User: Which surface of the YCII-related domain-containing protein from Streptococcus gallolyticus does this antibody Fv cover?

Target: MFTMDVVIKNHLIPDDKRDELFEKHAQWVQENYDSGAFLLMGPYTTKEMTGLIIGQADSKVAIEAIAQADAFYPDYADYVINEFNINKINPKIAEIK

Starting design: VH: QVQLQQSGAELVKPGASVKLSCTPSGFTYPVPLLQWVKQRPEQGLEWIGRIDLSDGDTKYDPKFQGKATITADTSSNTAYLQLSSLTSEDTAVYYCASPLGSSSSTLIAYYWGQGTTVTVSS VL: DIEMTQSPSSLGVSVGEKVTMSCKSSQNFPSEVFFFGDLAWYQQKPGQSPKLLIYWAEVRRSGVPDRFTGTGSGTDFTLTISSVKAEDLAVYYCQQSDSDLATFGAGTKLELK

Backbone model:
């Protein structure tokens, strides 16, 4: 299990590339959601251009490969990755709206 | 150059039907969705519905169920908006719009057509 | 269904002023695919088609001047123009959508004092 903060450096993104990079980023999110690598995600309400991903992968190398596949890598986002083990899951997580 | 080319202005009688067209031009990818937006004179924007160009699936705002029919011709990649049982309330500019890129996951209107004016006169 | 409330309905401004306008949705509208909100802002000048300014609540469309800023999440969204130019006089619409349905706000008209 991992957490990944995607910290987008919006100020560094060239104007003429912004649409292309964000489209590719959205596609990257969709592909990893569909594969089951990304399990829970959303933007922070207290940070601009920063999202949280809770996901799963087989190894640290696999997690890093996922991050490196994002169109913002390496120049336009920072990826803060923390691996963790599950101790408890409250079944109510599936009922959050 | 990327364009959504819409058909010309229509002057029609109450009770008739009209069929408007929207054709993507200059895109380097298959346009995934086309959507239709109504704007009455001096009024705001009203979303009508959309068609998925890959499979013909349609979705409509409930207010336009029975009024609007959206179709597509896959050979010409053209979407159509048919309006039935026309009244003065249907007098408006009708826009088509498409999203950025080839994804059908959002209805954000990145590209807009020039609009087609429909005038329903008694 | 989703209702979008824009305020104010109209706003008188002077060139160079900072302007803020609000868009509120009746419910949280999360994106299935992105961790940004599925909210867009459009500008429409008289006799023209609408133009997309901001998508996913906070992403400025390429070519849109950086004086335009979108912020917000959940149900509360804001468009800010840091220093109004005469060319910014228009009606501004917000839109919330998913893959199936979209809803526009009623608009905020920006006028010269």
């Amino acid at each position: 299990m991992f957490t990944m903060d995607v910290v987008i450096k919006n100020h560094l993104i060239p104007d003429d590339k912004r649409d292309e990079l964000f489209e590719k980023h959205a596609q990257w999110v969709q592909e990893n959601y569909d594969s089951g690598a990304f399990l829970l995600m959303g933007p922070y309400t207290t940070k601009e251009m920063t999202g949280l991903i809770i996901g799963q992968a087989d190894s640290k190398v696999a997690i890093e490969a996922i991050a490196q596949a994002d169109a913002f890598y390496p120049d336009y986002a920072d990826y803060v990755i923390n691996e963790f083990n599950i101790n408890k899951i409250n079944p109510k997580i599936a009922e959050i709206k | 150059q990327v364009q959504l080319q819409q058909s010309g202005a229509e002057l029609v009688k109450p009770g008739a039907s009209v069929k408007l067209s929207c054709t993507p031009s200059g895109f380097t990818y298959p346009v995934p969705l086309l959507q239709w937006v109504k704007q009455r004179p001096e009024q705001g924007l009203e979303w009508i519905g959309r068609i998925d160009l890959s499979d013909g699936d349609t979705k409509y705002d409930p207010k336009f169920q029975g009024k609007a029919t959206i179709t597509a011709d896959t050979s010409s990649n053209t979407a159509y908006l048919q309006l039935s049982s026309l009244t003065s309330e249907d007098t408006a500019v009708y826009y088509c719009a498409s999203p950025l890129g080839s994804s059908s996951s959002t209805l954000i209107a990145y590209y807009w057509g020039q609009g087609t004016t429909v005038t329903v006169s008694s | 269904d989703i209702e979008m409330t824009q305020s104010p309905s109209s706003l008188g401004v002077s060139v160079g002023e900072k302007v803020t306008m609000s868009c509120k949705s009746s419910q949280n509208f999360p994106s299935e695919v992105f961790f940004f909100g599925d909210l867009a802002w459009y500008q429409q000048k008289p006799g023209q088609s609408p133009k997309l300014l901001i998508y996913w609540a906070e992403v400025r469309r390429s070519g849109v001047p950086d004086r335009f800023t979108g912020t917000g999440s959940g149900t509360d969204f804001t468009l800010t123009i840091s220093s109004v130019k005469a060319e910014d006089l228009a009606v501004y619409y917000c839109q919330q959508s998913d893959s199936d349905l979209a809803t526009f706000g009623a608009g905020t008209k920006l006028e010269l004092k």

Advisor: It covers a helical stretch running from charged D15, R18 and D19 to greasier F22, A26 and V29, plus neighbouring strands and the loop residue M49. Binder residues carry H: or L: for heavy or light chain, target residues have no prefix, and numbering is sequential along each chain. All structures and outcomes here are computed, not measured, and may be mistaken.

User: H:L100 and L:Y55 rest against D19, the tyrosine also hydrogen-bonding to it, while L:F36 touches I8, F22 and M49. How does H:L100T with L:F36W and L:Y55F stack up against the start on predicted binding?

Advisor: Far behind, so the start remains the working design. No reliable bound arrangement emerges, leaving no contacts to explain the loss.

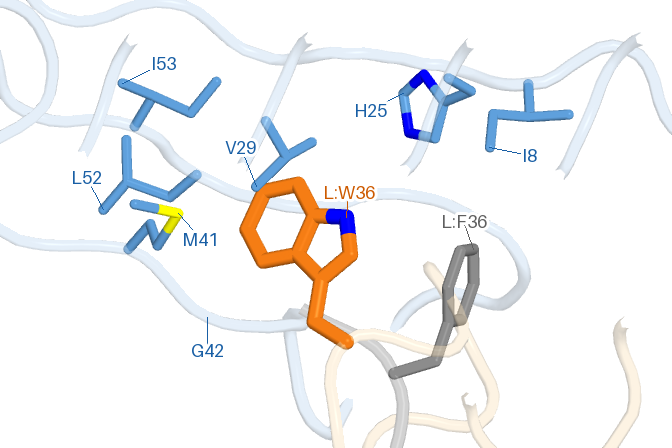
L:F36W is shown with the old side chain gray, the new one orange, and target residues including I8, H25 and V29 blue. Here and below, any dashes link polar atoms that lie close in one sampled model; some don't hold up in repeat predictions, and the text doesn't count them.

User: Should H:L100Y with L:V33T, changing residues that touch D19 and A26 respectively, count as a predicted gain in binding?

Advisor: Yes, and it becomes the working design. H:Y100 spans D19, E20 and E23, while L:T33 has no lasting contact. The nearby phenylalanines shift, with L:F35 leaving G42. The tyrosine's broader coverage of the helix may help, though neither swap is tested alone.

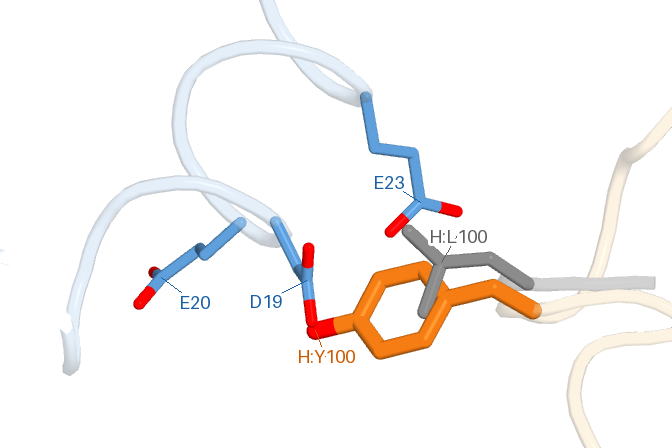
H:L100Y is shown beside target D19, E20 and E23.

User: L:F36 now touches P43, and L:S62 hydrogen-bonds to D19 and the D15 backbone. Is it correct that L:F36W with L:S62N is predicted to outperform the working design?

Advisor: Incorrect; they are on par, and neither swap is kept. L:W36 still touches P43, and L:N62 bonds to D16, R18 and D19. L:R60 gains a salt bridge to D15, but it and L:G63 lose backbone bonds, so the changes may cancel.

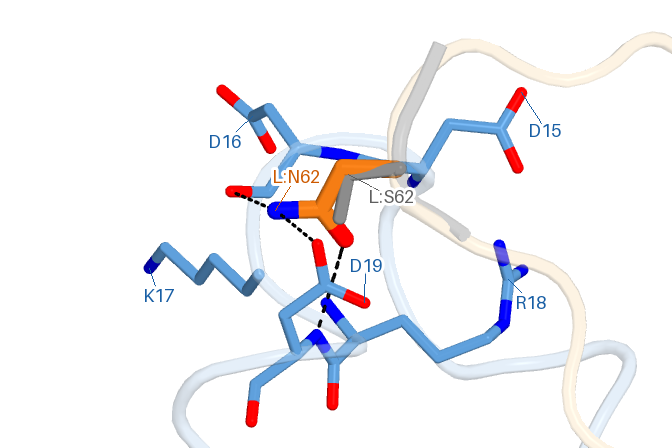
L:S62N is shown with target D15 through D19.

User: L:F34 touches V6, H25, V29, G51 and I53, L:Y55 bonds to D19, and L:R60's backbone bonds to R18. True or false: L:F34V, L:Y55L and L:R60V together weaken predicted binding.

Advisor: True. L:V34 touches M41 and G42 instead, L:L55 leaves D19, and H:Y110 loses its bond there. L:V60 keeps the backbone bond. Lost aromatic contacts probably outweigh any relief from removing a positive charge beside R18.

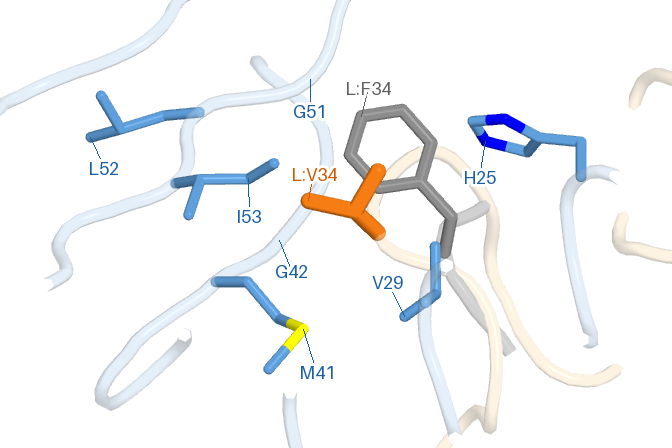
L:F34V is shown among target H25, V29, M41, G42 and I53.

User: L:F35 lies against H25, and L:Y55 holds D19. How does L:F35K with L:Y55K compare with the working design?

Advisor: It is predicted to fall far behind, with no trustworthy placement on the target. Lysine might seem suited to D19, but losing two rings and putting charge near a greasy patch may cost too much.

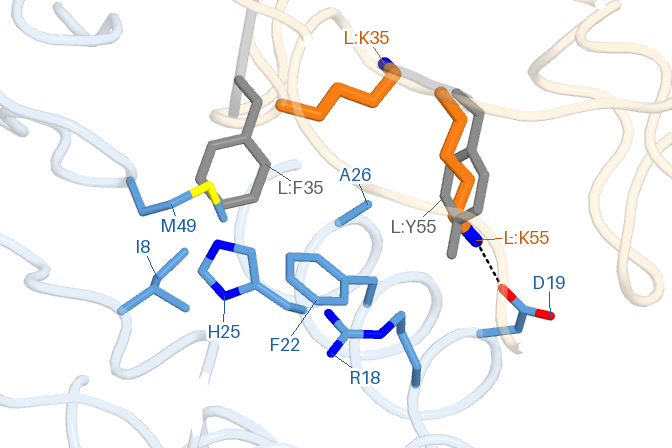
L:F35K and L:Y55K are shown near target D19, F22 and H25.

User: L:W56 covers F22 and A26, while L:S62 bonds to D15 and D19. Is L:W56R with L:S62A an expected gain?

Advisor: No, it is a large predicted loss. L:R56 only grazes F22 and A26, and L:A62 keeps just its backbone bond to D19. Arginine is probably a poor cover for that nonpolar spot, and alanine lacks serine's bonding hydroxyl.

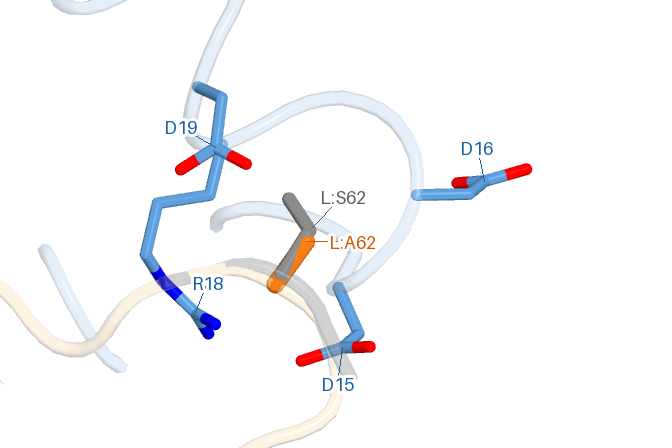
L:S62A is shown with target D15, D16, R18 and D19.

User: L:G37 has no stable contact, L:E58 grazes M49, and L:V59 touches R18 and F22. Is it correct to expect L:G37S, L:E58L and L:V59I together to outperform the working design?

Advisor: Correct; predicted binding improves, and all three are carried forward. L:I59 adds M49, while L:S37 and L:L58 gain no contacts. Elsewhere, H:S102's backbone bonds to E23, L:F34 reaches M41 and L:F35 reaches G42, though L:F36 leaves P43. Isoleucine's extra carbon may improve the fit, but loop adjustments could matter as much.

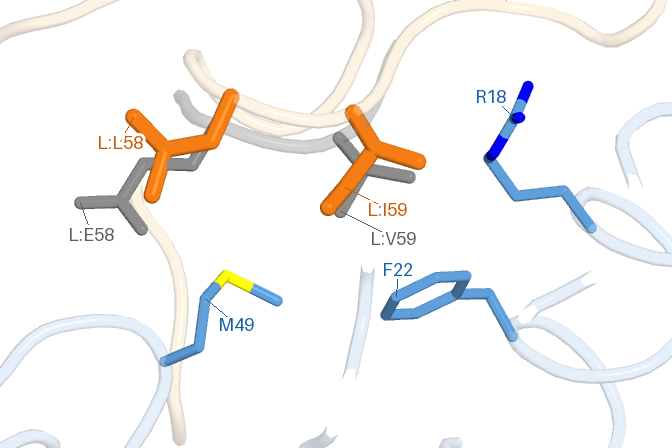
L:V59I and L:E58L are shown beside target R18, F22 and M49.

User: H:S103 bonds to Q27, H:Y110 bonds to D19, and L:F36 touches F22 and M49. True or false: a design with H:S103T, H:Y110H and L:F36Y is expected to bind less tightly.

Advisor: True. H:T103 and L:Y36 preserve their contacts, but H:H110 hardly reaches D19. The shorter ring's lost hydrogen bond is the likeliest cause, although it is not isolated.

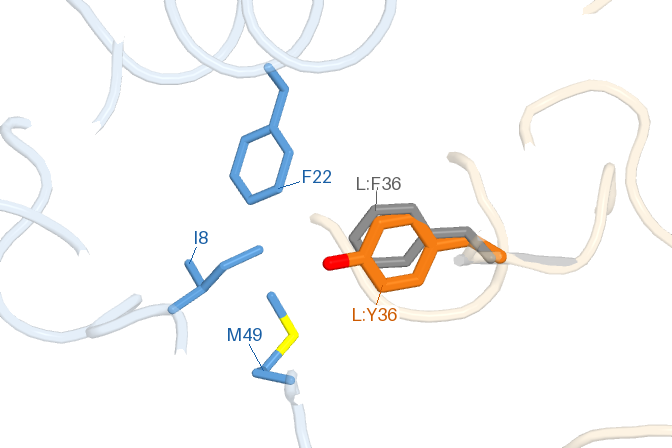
L:F36Y is shown with target I8, F22 and M49.

User: H:Y100 spans D19, E20 and E23, H:Y110 holds D19, and L:F34 now touches V29, Q30, Y33 and M41. Where do H:Y100V, H:Y110E and L:F34L leave predicted binding?

Advisor: Far behind the working design. H:V100 loses steady contact, H:E110 puts a negative charge beside D19, and L:L34 retains only V29. Repulsion and reduced packing probably compound each other.

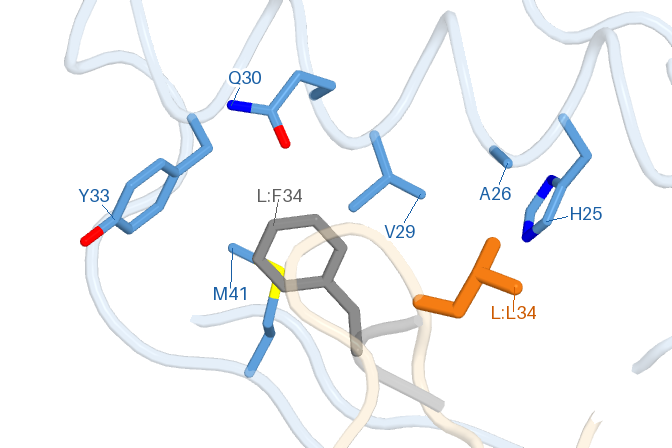
L:F34L is shown near target V29, Q30, Y33 and M41.

User: H:Y100 lies across those three acidic residues, and L:R61 skims D15, R18 and D19. Should H:Y100F with L:R61W be considered a predicted gain?

Advisor: No, computed binding drops sharply. There is no dependable bound structure, so contacts cannot say whether the missing hydroxyl, lost charge or bulky tryptophan is responsible.

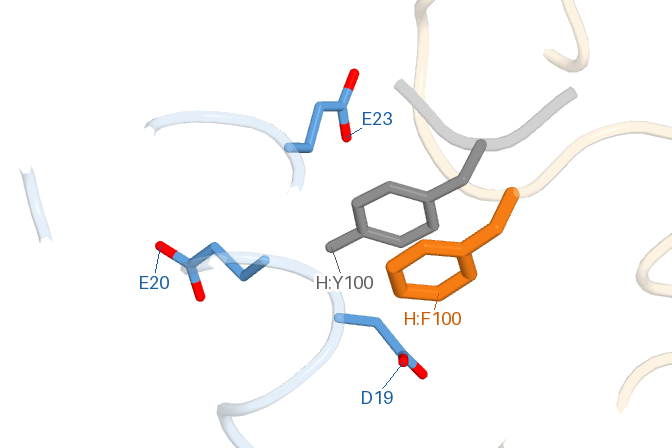
H:Y100F is shown with target D19, E20 and E23.

User: H:Y100L with L:Y55T replaces two tyrosines touching D19. Is it fair to expect this design to outperform the working design?

Advisor: No, it is predicted to underperform badly. H:L100 touches D19 and E23, L:T55 has no steady partner, and H:Y110's bond moves from D19 to E23. L:R61 gains a salt bridge to D19, which apparently cannot replace the tyrosine contacts.

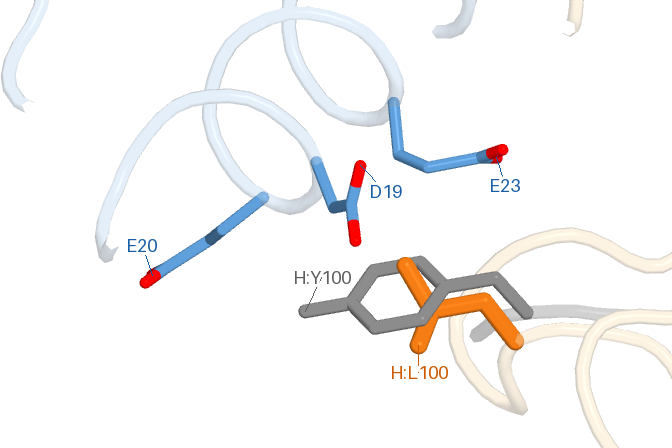
H:Y100L is shown against target D19, E20 and E23.

User: Beside H:Y100 on the acidic patch, H:G101 grazes E23, while L:R61 skims D15, R18 and D19. True or false: H:Y100N, H:G101N and L:R61Y together loosen modelled binding.

Advisor: True, by a wide margin. H:N100 loses steady contact, H:N101 only brushes E23, and L:Y61 settles against D19. H:Y110 loses its hold on D19 and H:S103 its bond to Q27, suggesting a wider disturbance of CDR-H3.

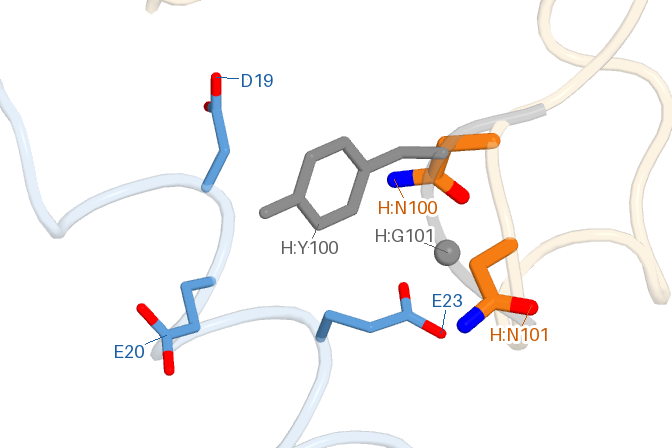
H:Y100N and H:G101N are shown with target D19, E20 and E23.

User: H:P32 has no stable contact, L:F34 touches V29, Q30, Y33 and M41, and L:F35 touches H25, V29, G42, G51 and I53. How does H:P32R with L:F34L and L:F35P stack up?

Advisor: Behind the working design in predicted binding. H:R32 finds no partner, L:L34 merely brushes A26, and L:P35 keeps only V29. The smaller side chains probably leave the hydrophobic patch underfilled.

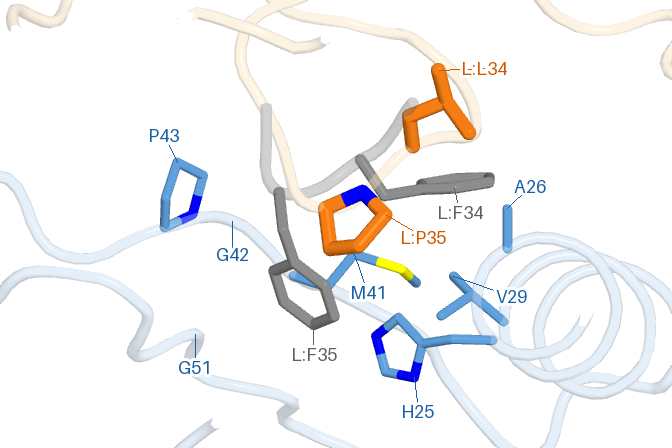
L:F35P and L:F34L are shown near target H25, A26, V29 and M41.

User: H:Y100 covers the acidic patch, and L:F35 bridges helix and strands. Does H:Y100L with L:F35L count as a predicted gain?

Advisor: No, it loses modelled binding. H:L100 touches only D19, while L:L35 lies on I8, T50 and G51, away from the helix. Leucine is hydrophobic but seems unable to match the rings' coverage; each swap's share is unclear.

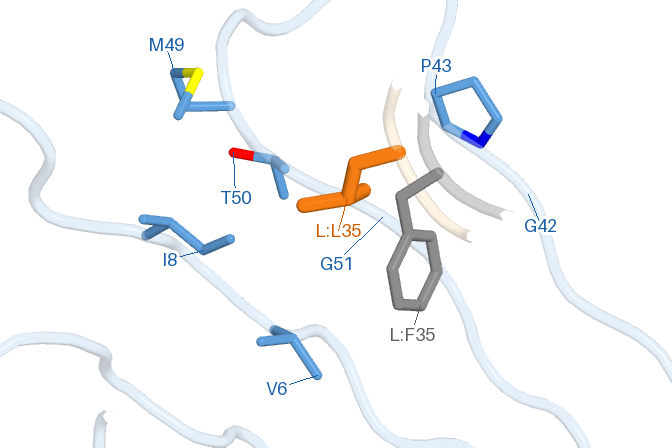
L:F35L is shown among target I8, G42, T50 and G51.

User: H:Y100 touches D19, E20 and E23, L:F36 touches F22 and M49, and L:S62 bonds to D15 and D19. Is it correct that H:Y100R, L:F36L and L:S62K together improve predicted binding?

Advisor: Incorrect; the design falls far short. H:R100 keeps D19 and forms a salt bridge with E23, but L:L36 loses M49 and L:K62 simply leans on D16. Complementary charge apparently cannot make up for the lost packing and serine bonds.

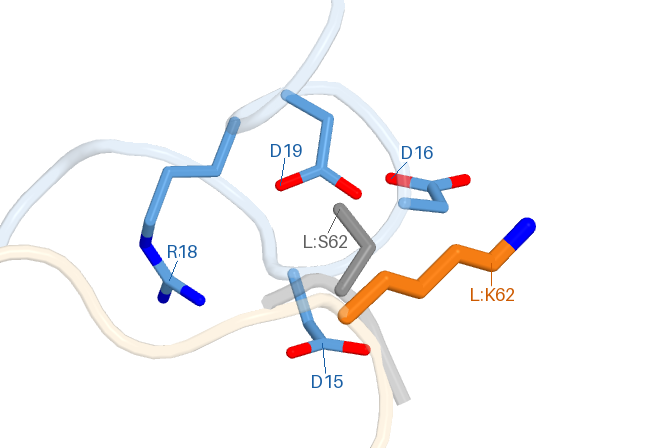
L:S62K is shown beside target D15, D16, R18 and D19.

User: H:G101 grazes E23, and L:I59 touches R18, F22 and M49. True or false: H:G101T with L:I59L is predicted to bind less tightly.

Advisor: True, much less. H:T101 gains a hydrogen bond to E23, but L:L59 loses R18, and H:S102, L:R60 and L:S62 each lose a bond involving backbone. Replacing a flexible glycine or moving a side-chain branch may shift the loops out of position.

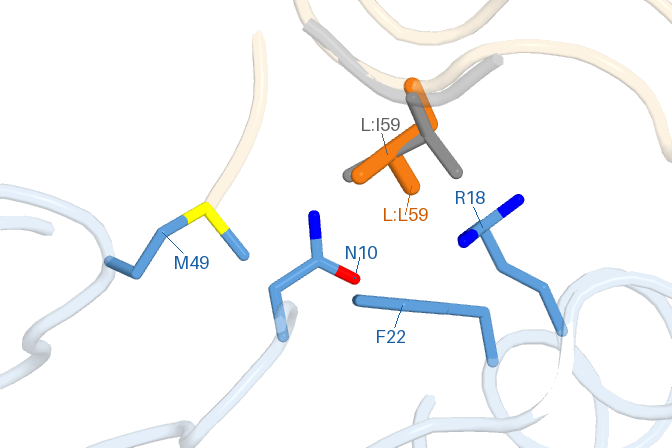
L:I59L is shown with target N10, R18, F22 and M49.

User: H:Y100 covers the acidic patch, H:G101 brushes E23, and L:S62 holds D15 and D19. How does H:Y100T with H:G101P and L:S62R compare with the working design?

Advisor: Far behind in the prediction. H:T100 has no lasting contact, H:P101 still grazes E23, and H:S103 loses its Q27 bond. L:R62 rests on D15 and D16 without serine's hydrogen bonds. Lost packing and lost bonds probably both contribute.

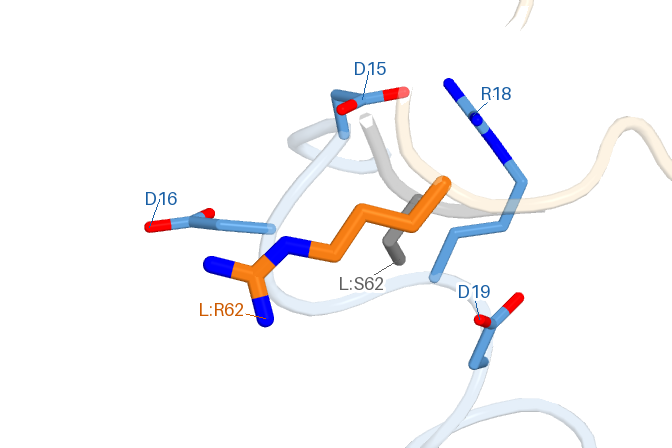
L:S62R is shown near target D15, D16, R18 and D19.

User: Which design comes out best overall?

Advisor: The one carrying H:L100Y, L:V33T, L:G37S, L:E58L and L:V59I. It is predicted to bind far better than the start, with moderate confidence in the modelled interface.

Final design: VH: QVQLQQSGAELVKPGASVKLSCTPSGFTYPVPLLQWVKQRPEQGLEWIGRIDLSDGDTKYDPKFQGKATITADTSSNTAYLQLSSLTSEDTAVYYCASPYGSSSSTLIAYYWGQGTTVTVSS VL: DIEMTQSPSSLGVSVGEKVTMSCKSSQNFPSETFFFSDLAWYQQKPGQSPKLLIYWALIRRSGVPDRFTGTGSGTDFTLTISSVKAEDLAVYYCQQSDSDLATFGAGTKLELK

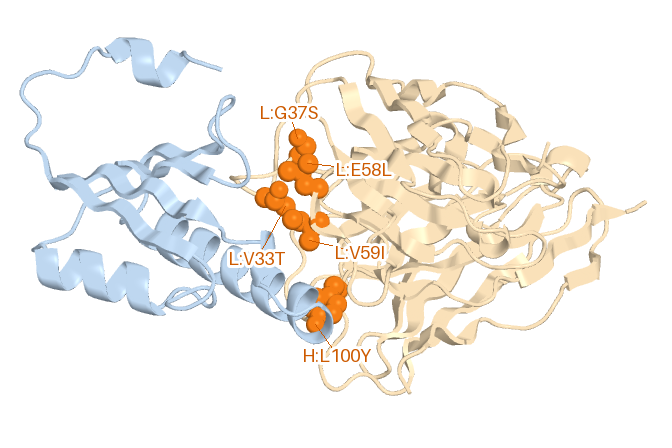
The final complex is shown with the target pale blue, the binder pale orange, and side chains that differ from the start as orange spheres.

User: What does this target want from a binder?

Advisor: On the acidic part of the helix, the predictions favor neutral rings and hydroxyls: H:Y100 lying across D19, E20 and E23, with H:Y110, framework L:Y55 and small L:S62 hydrogen-bonding to D19. H:S102 and H:S103 add bonds to E23 and Q27.

On the greasier surface, they favor aromatic L:F34 and L:F35 between helix and strands, L:F36 and L:W56 around F22, and branched L:I59 spanning R18, F22 and M49.

They disfavor designs that shrink those rings or replace them with charges, put an acid beside D19, substitute H:G101, or place alanine or a long basic residue at L:S62. A new salt bridge is no guarantee of a predicted gain. Because every design combines swaps, these preferences for single positions remain inferences.